Side-chain substitutions in a minibinder against a Saccharibacteria transcriptional repressor

The starting design is an 89-residue helical minibinder directed at a transcriptional repressor, or possibly one domain of it, from an unclassified Candidatus Saccharibacteria organism. All structures and changes in binding described here come from computation, not experiment.

Target: MHYKTLKALLKKEGASLTSPRKIVFDLLLNQKPQSMQVLIERAKTKIDRASVYRTMELFERLGIVNRLNIGWKYKFELSDVFQAHHHHFHCANCGTTFNLKPNSMLETMIDSVAAKSGFSPRGHQLEVYGLCADCHRRTIK

Starting design: GPFERRLRFYLAMRDLVRRDRGLSRSQQSDIMFDLMFELFFSMMDEIRREARREGRRRPSRRVRRMDREAMRVFEEMERAFERDFLARR

Here is the predicted structure of the unmutated complex.
Amino acid sequence: MHYKTLKALLKKEGASLTSPRKIVFDLLLNQKPQSMQVLIERAKTKIDRASVYRTMELFERLGIVNRLNIGWKYKFELSDVFQAHHHHFHCANCGTTFNLKPNSMLETMIDSVAAKSGFSPRGHQLEVYGLCADCHRRTIK
Amino acid sequence: GPFERRLRFYLAMRDLVRRDRGLSRSQQSDIMFDLMFELFFSMMDEIRREARREGRRRPSRRVRRMDREAMRVFEEMERAFERDFLARR
Repeated sequence: MHYKTLKALLKKEGASLTSPRKIVFDLLLNQKPQSMQVLIERAKTKIDRASVYRTMELFERLGIVNRLNIGWKYKFELSDVFQAHHHHFHCANCGTTFNLKPNSMLETMIDSVAAKSGFSPRGHQLEVYGLCADCHRRTIK
Repeated sequence: GPFERRLRFYLAMRDLVRRDRGLSRSQQSDIMFDLMFELFFSMMDEIRREARREGRRRPSRRVRRMDREAMRVFEEMERAFERDFLARR
């Protein structure tokens, strides 16, 4: 159960699962990467901005969330501890982000390259920037 | 207070970002919002390092005062951000 795992990770820092922390975690669960502004807006009737910021700092430091650098802003998602590992494509024109289906061949290739270099990977992030089909169609009009 | 430099840095960067003719209003807002976030994280990290240095089970009065000052500085940055990038013109 993800709350049991979440409690265990918080305990490593001497922290407990408080109501604000549960609220922020639930807002990240089963979601595409979200900006801090989106998280604050979604949380605004329940908790204040400072609580969101404090929680996200704690979650990033403990490896509960990953920060993604997408264009001119940061976005956040739950780490692989809480969800299946996946990669993202980002449209540089419209800003749409979407998850790629898991690809075992790609994952095997990454592991193979690491092994050939004598490296033991502890994780990775693959973010691809380009144009979605709609935006690409607009550039060749 | 102990975090006044962060507020001054935020305001200086706001002035530079608003004058940058290569940035859209949306890009300016995104950059400044993320800076506010980074400065908040920096203040929280400094408070945690100080608490660890003291080695207490509960935060000292000094560490609690640092936390209140960080919140005050963050709220000042928030008000400036809302005024400068969210208010209708």

The binder's second helix runs from target W72, K73 and Y74, past M36, to the helix bearing Y53, R54 and E57. Its third helix meets target R49, A50, Y53 and R54. Phenylalanines fill the middle of the interface, with salt bridges around them. Each variant is compared with the incumbent, the best design so far.

1. F33Y/E38L/R52D is predicted to impair binding severely. In the incumbent, binder F33 rests against target M36, Q37, I40 and Y53, E38 bonds to target R67 and Y74, and R52 pairs with target E13. The variant cannot be placed reliably, but leucine and aspartate could not keep those salt bridges, which may explain the result.

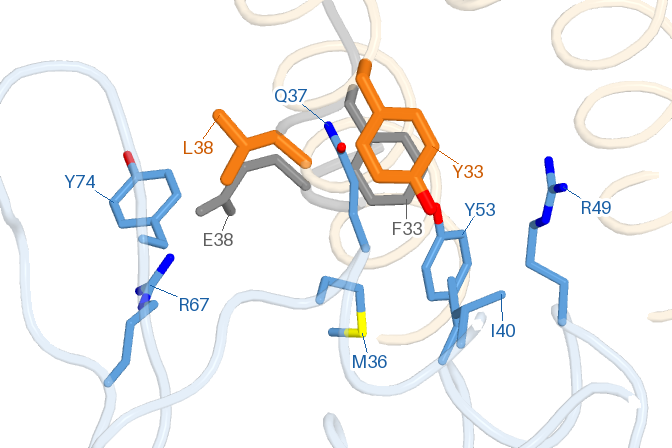
F33Y/E38L near target M36, Y53, R67 and Y74, with old side chains gray, new ones orange and target residues blue. Throughout, dashed lines are the polar contacts of just the one model drawn; the text follows the consensus of the predictions, so the two can differ.

2. With Q27W/F40P, predicted affinity decreases sharply. Binder Q27 originally touches target W72, and F40 covers target Y53 and R54. No dependable pose emerges. Proline is the likelier cause, since it removes the ring and interrupts the backbone hydrogen bonding of the second helix.

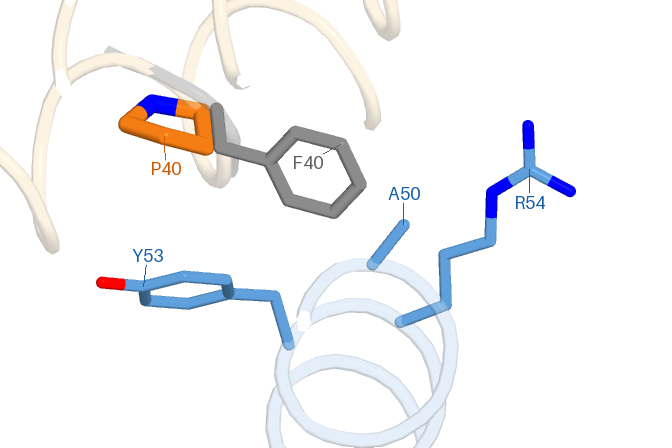
F40P beside target A50, Y53 and R54.

3. I31F/F74Q is computed to be unfavorable, and its placement is uncertain. A bulkier side chain replaces the isoleucine against target W72, while a polar amide replaces the ring against target A50 and Y53. Crowding at the first site or lost nonpolar contact at the second could be responsible.

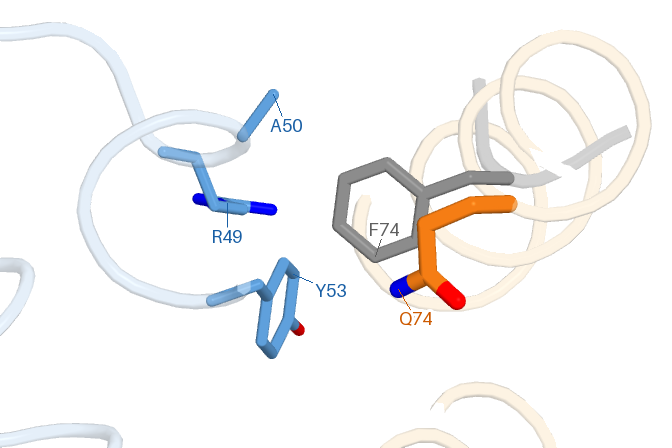
F74Q beside target R49, A50 and Y53.

4. For F37M/R48H/F74V, predicted binding is reduced. Binder M37 keeps target M36 and Y53 but loses F76, and V74 keeps target Y53 but loses A50. H48 hydrogen-bonds to target E57 and R61, giving up arginine's salt bridge to E57. Contacts with target W72 also recede, so the smaller side chains may seat the binder less well overall.

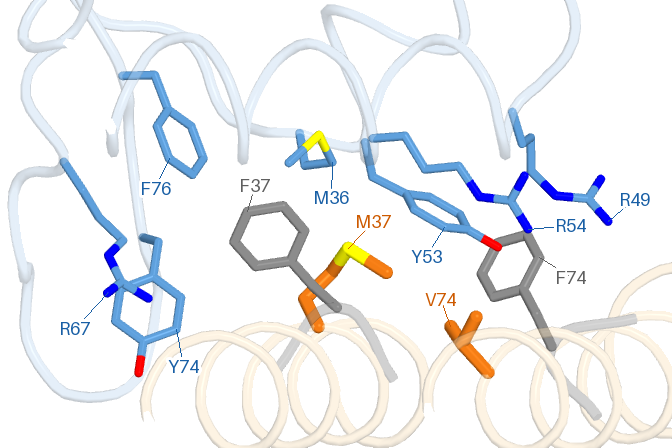
F37M/F74V among target M36, Y53, Y74 and F76.

5. The predicted effect of D30Q/E78R is strongly negative, and the binder has no trustworthy placement. The original acids pair with target K73 and R49, respectively. Neutralizing one and reversing the other plausibly costs both attractions while adding repulsion.

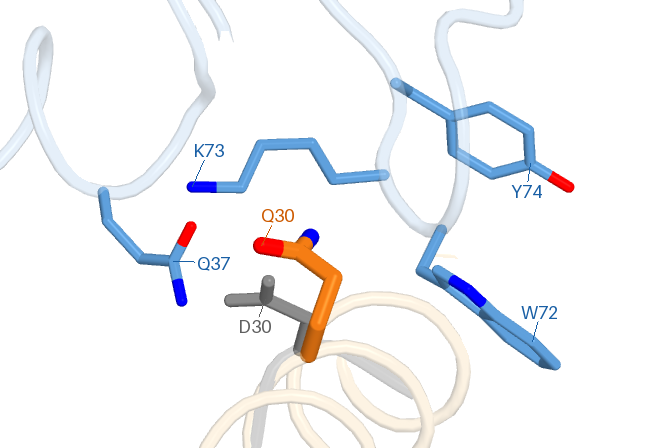
D30Q near target W72, K73 and Y74, with the variant overlaid on the earlier pose.

6. F41M/M71Y is predicted to impair binding. Methionine preserves the contact of binder position 41 with target E57. Tyrosine stays against target R54, adds a hydrogen bond to it and reaches A50. These contacts do not explain the decline.

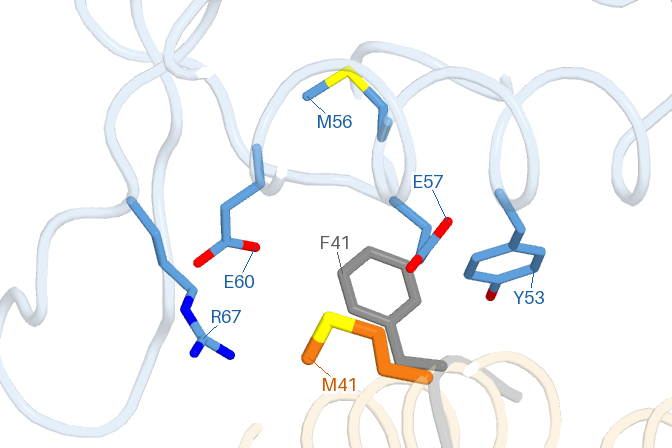
F41M near target Y53, M56, E57 and E60.

7. Q27A/S29L/D67Y is computed to be highly unfavorable. In the incumbent, binder Q27 meets target W72, S29 grazes target Q37, and D67 forms a salt bridge with target R54. Losing that charge pair is a reasonable explanation, though the variant's pose is too uncertain to confirm it.

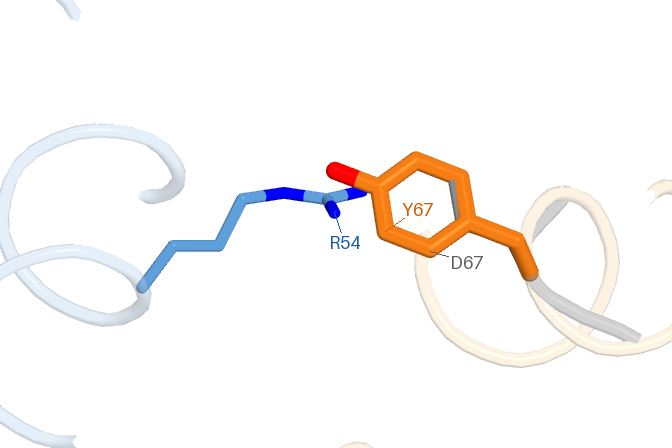
D67Y beside target R54, with the variant overlaid on the earlier pose.

8. Predicted affinity decreases greatly with S29A/F33K, and no reliable complex results. Binder S29 makes little contact to lose. Lysine, however, brings a positive charge to the phenylalanine's site by target M36 and Y53, on a face already rich in basic residues, which may be the problem.

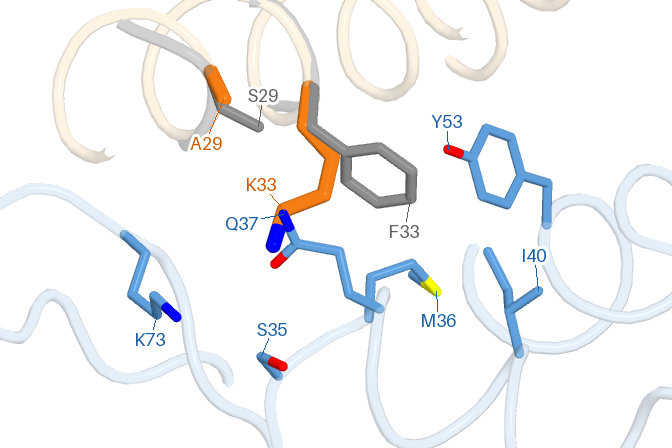
S29A/F33K near target M36, Q37, Y53 and K73, with the variant overlaid on the earlier pose.

9. With I31V/D34N, predicted binding is greatly improved. The shorter valine still touches target W72. Binder residue 34 stays against target Y74, but its hydrogen bond moves from the backbone of Y74 to that of W72. Asparagine can donate as well as accept hydrogen bonds, which may suit this exposed backbone, although neither substitution is tested alone. This variant becomes the incumbent.

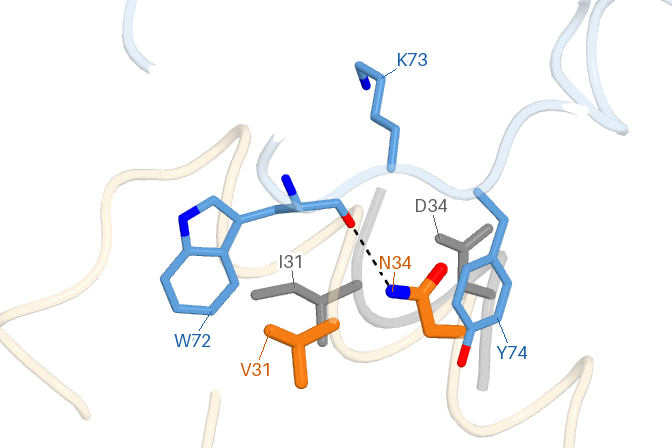
I31V/D34N beside target W72, K73 and Y74.

10. M36V/E38D/F41I is predicted to improve binding. Binder V36 rests against target Y53, which methionine only brushed. D38 retains the salt bridge to target R67 and the hydrogen bond to Y74, and I41 still meets target E57. Binder N34 now bonds to the backbone of target Y74 as well, while F33 leaves target Y53. The compact side chains may together allow a closer fit, and all three are carried forward in the new incumbent.

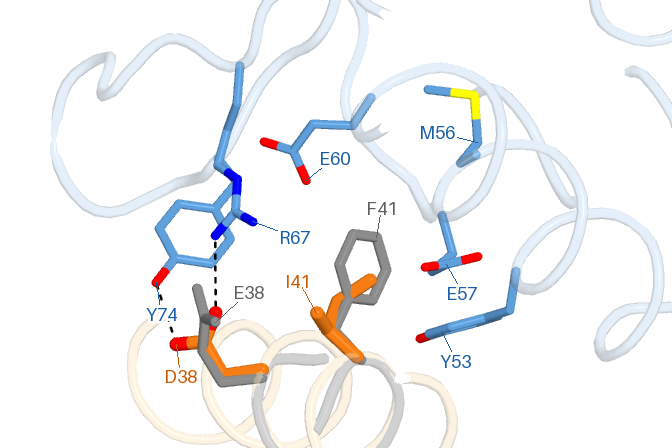
E38D/F41I near target E57, R67 and Y74.

11. The predicted effect of V31A/F40V is negative. Alanine still touches target W72, but valine at binder position 40 reaches only target Y53, losing R54. Binder M44 picks up contact with both Y53 and R54, apparently without making up for the ring.

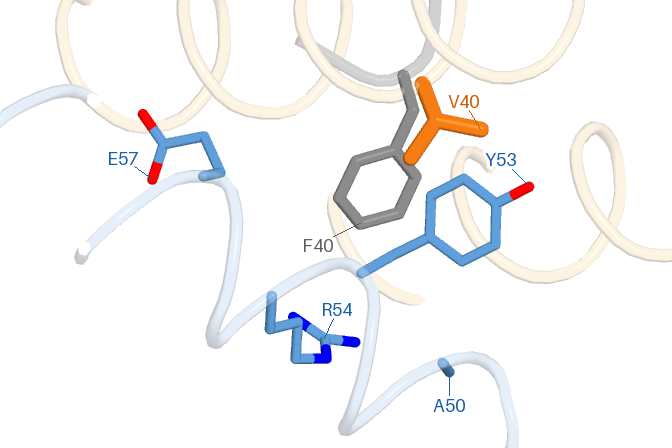
F40V beside target Y53, R54 and E57.

12. L23M/F33A leaves predicted binding essentially unchanged, so the incumbent stays. Methionine keeps the loop's contact with target W72. Alanine loses target M36 and scarcely reaches Q37, while binder E75 and E82 gain salt bridges to target R49. The F33 ring appears dispensable here, though those gains may mask a cost.

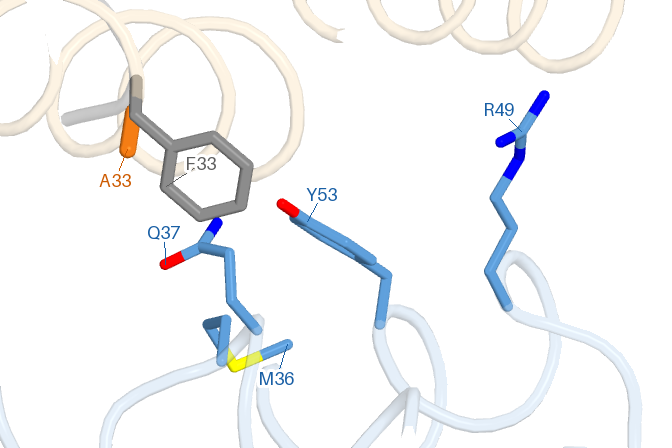
F33A near target M36, Q37 and Y53.

13. F33E/I41S is computed to be about neutral and is not retained. Glutamate trades the ring's contact with target M36 for hydrogen bonds to the backbone of M36 and Q37. Serine nearly loses touch with target E57, which binder F40 now reaches. Both positions seem able to accept polar side chains.

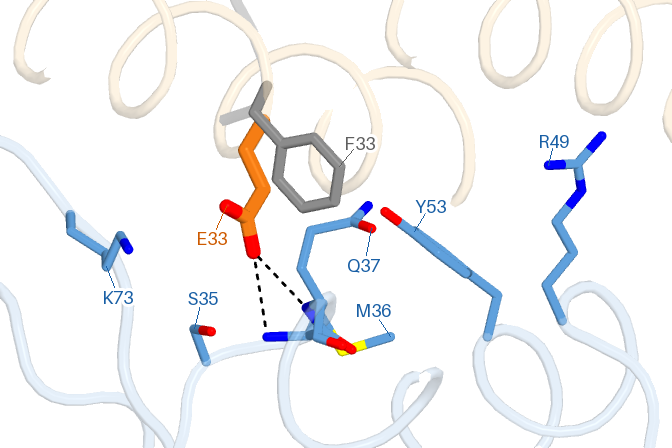
F33E near target S35, M36 and Q37.

14. Predicted affinity holds roughly steady with F37W/E78D/E82R, and the incumbent stands. Binder W37 extends to target M56 and E57 and hydrogen-bonds to E60, but leaves R67 and F76. D78 keeps the salt bridge to target R49 without the hydrogen bond to Y53, and R82 sets a like charge beside R49. Binder D38 also loses its pairing with target R67, so gains and losses may cancel.

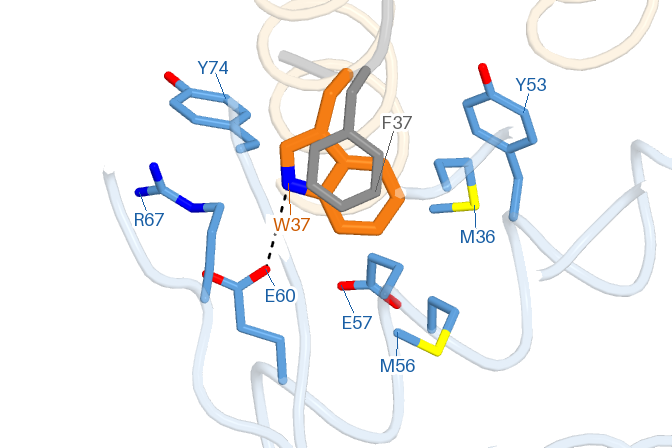
F37W among target M36, Y53, M56, E57 and E60.

15. D30N/F33E/E82R has no appreciable predicted effect and is not adopted. Binder N30 remains against target W72 and K73 without the salt bridge. E33 again bonds to the backbone of target M36 and Q37, and R82 hydrogen-bonds to Q37 despite the nearby charge of target R49. The acid at binder position 30 therefore seems replaceable in this setting, which casts suspicion on E78R in variant 5.

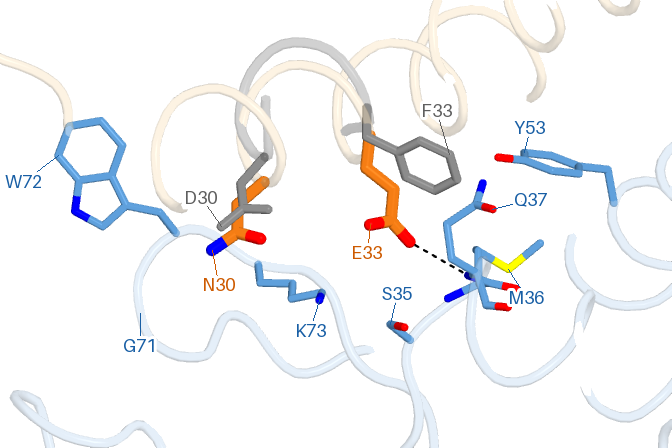
D30N/F33E near target M36, Q37, W72 and K73.

16. For V31Y/M44R, predicted binding is reduced. Tyrosine still meets target W72, and arginine lies against target E57 as methionine did, without forming a salt bridge. The contacts offer no clear cause, though variant 3 also fares poorly with a ring at binder position 31.

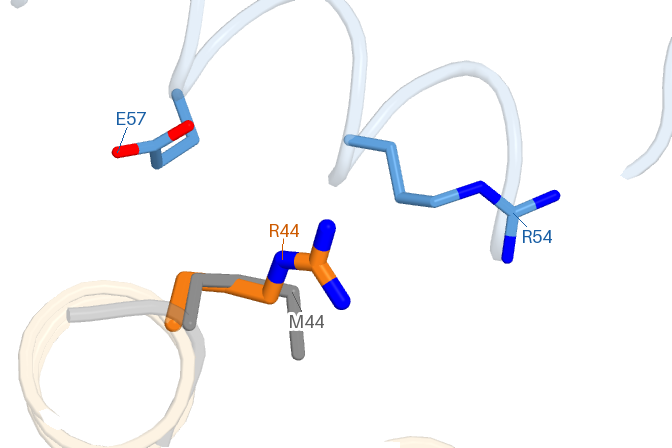
M44R near target R54 and E57.

The best design is variant 10, which carries I31V/D34N/M36V/E38D/F41I. Its modelled interface is confident, and its predicted binding is much improved over the start.

Final design: GPFERRLRFYLAMRDLVRRDRGLSRSQQSDVMFNLVFDLFISMMDEIRREARREGRRRPSRRVRRMDREAMRVFEEMERAFERDFLARR

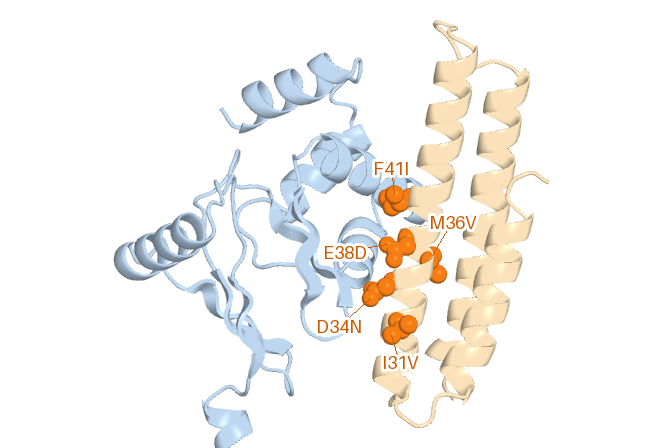
The final complex, with the target pale blue, the binder pale orange and side chains that differ from the start as orange spheres.

The predictions favor a nonpolar center around target Y53, with aromatic rings at binder positions 37, 40 and 74 and compact aliphatic side chains at 36 and 41. Along target W72 to Y74, they favor valine at binder position 31 paired with asparagine at 34, which bonds to the backbone. Acids at binder positions 38, 67 and 78 complement target R67, R54 and R49, while binder R48 pairs with target E57. Binder positions 23, 30, 33, 41 and 82 show some latitude.

Because the substitutions come in groups, the cautions are inferences. The predictions argue against proline in the second helix, a ring at binder position 31, smaller side chains in place of the rings at 40 and 74, removal of the acids at 38 and 67, and positive charge at 33 or 78.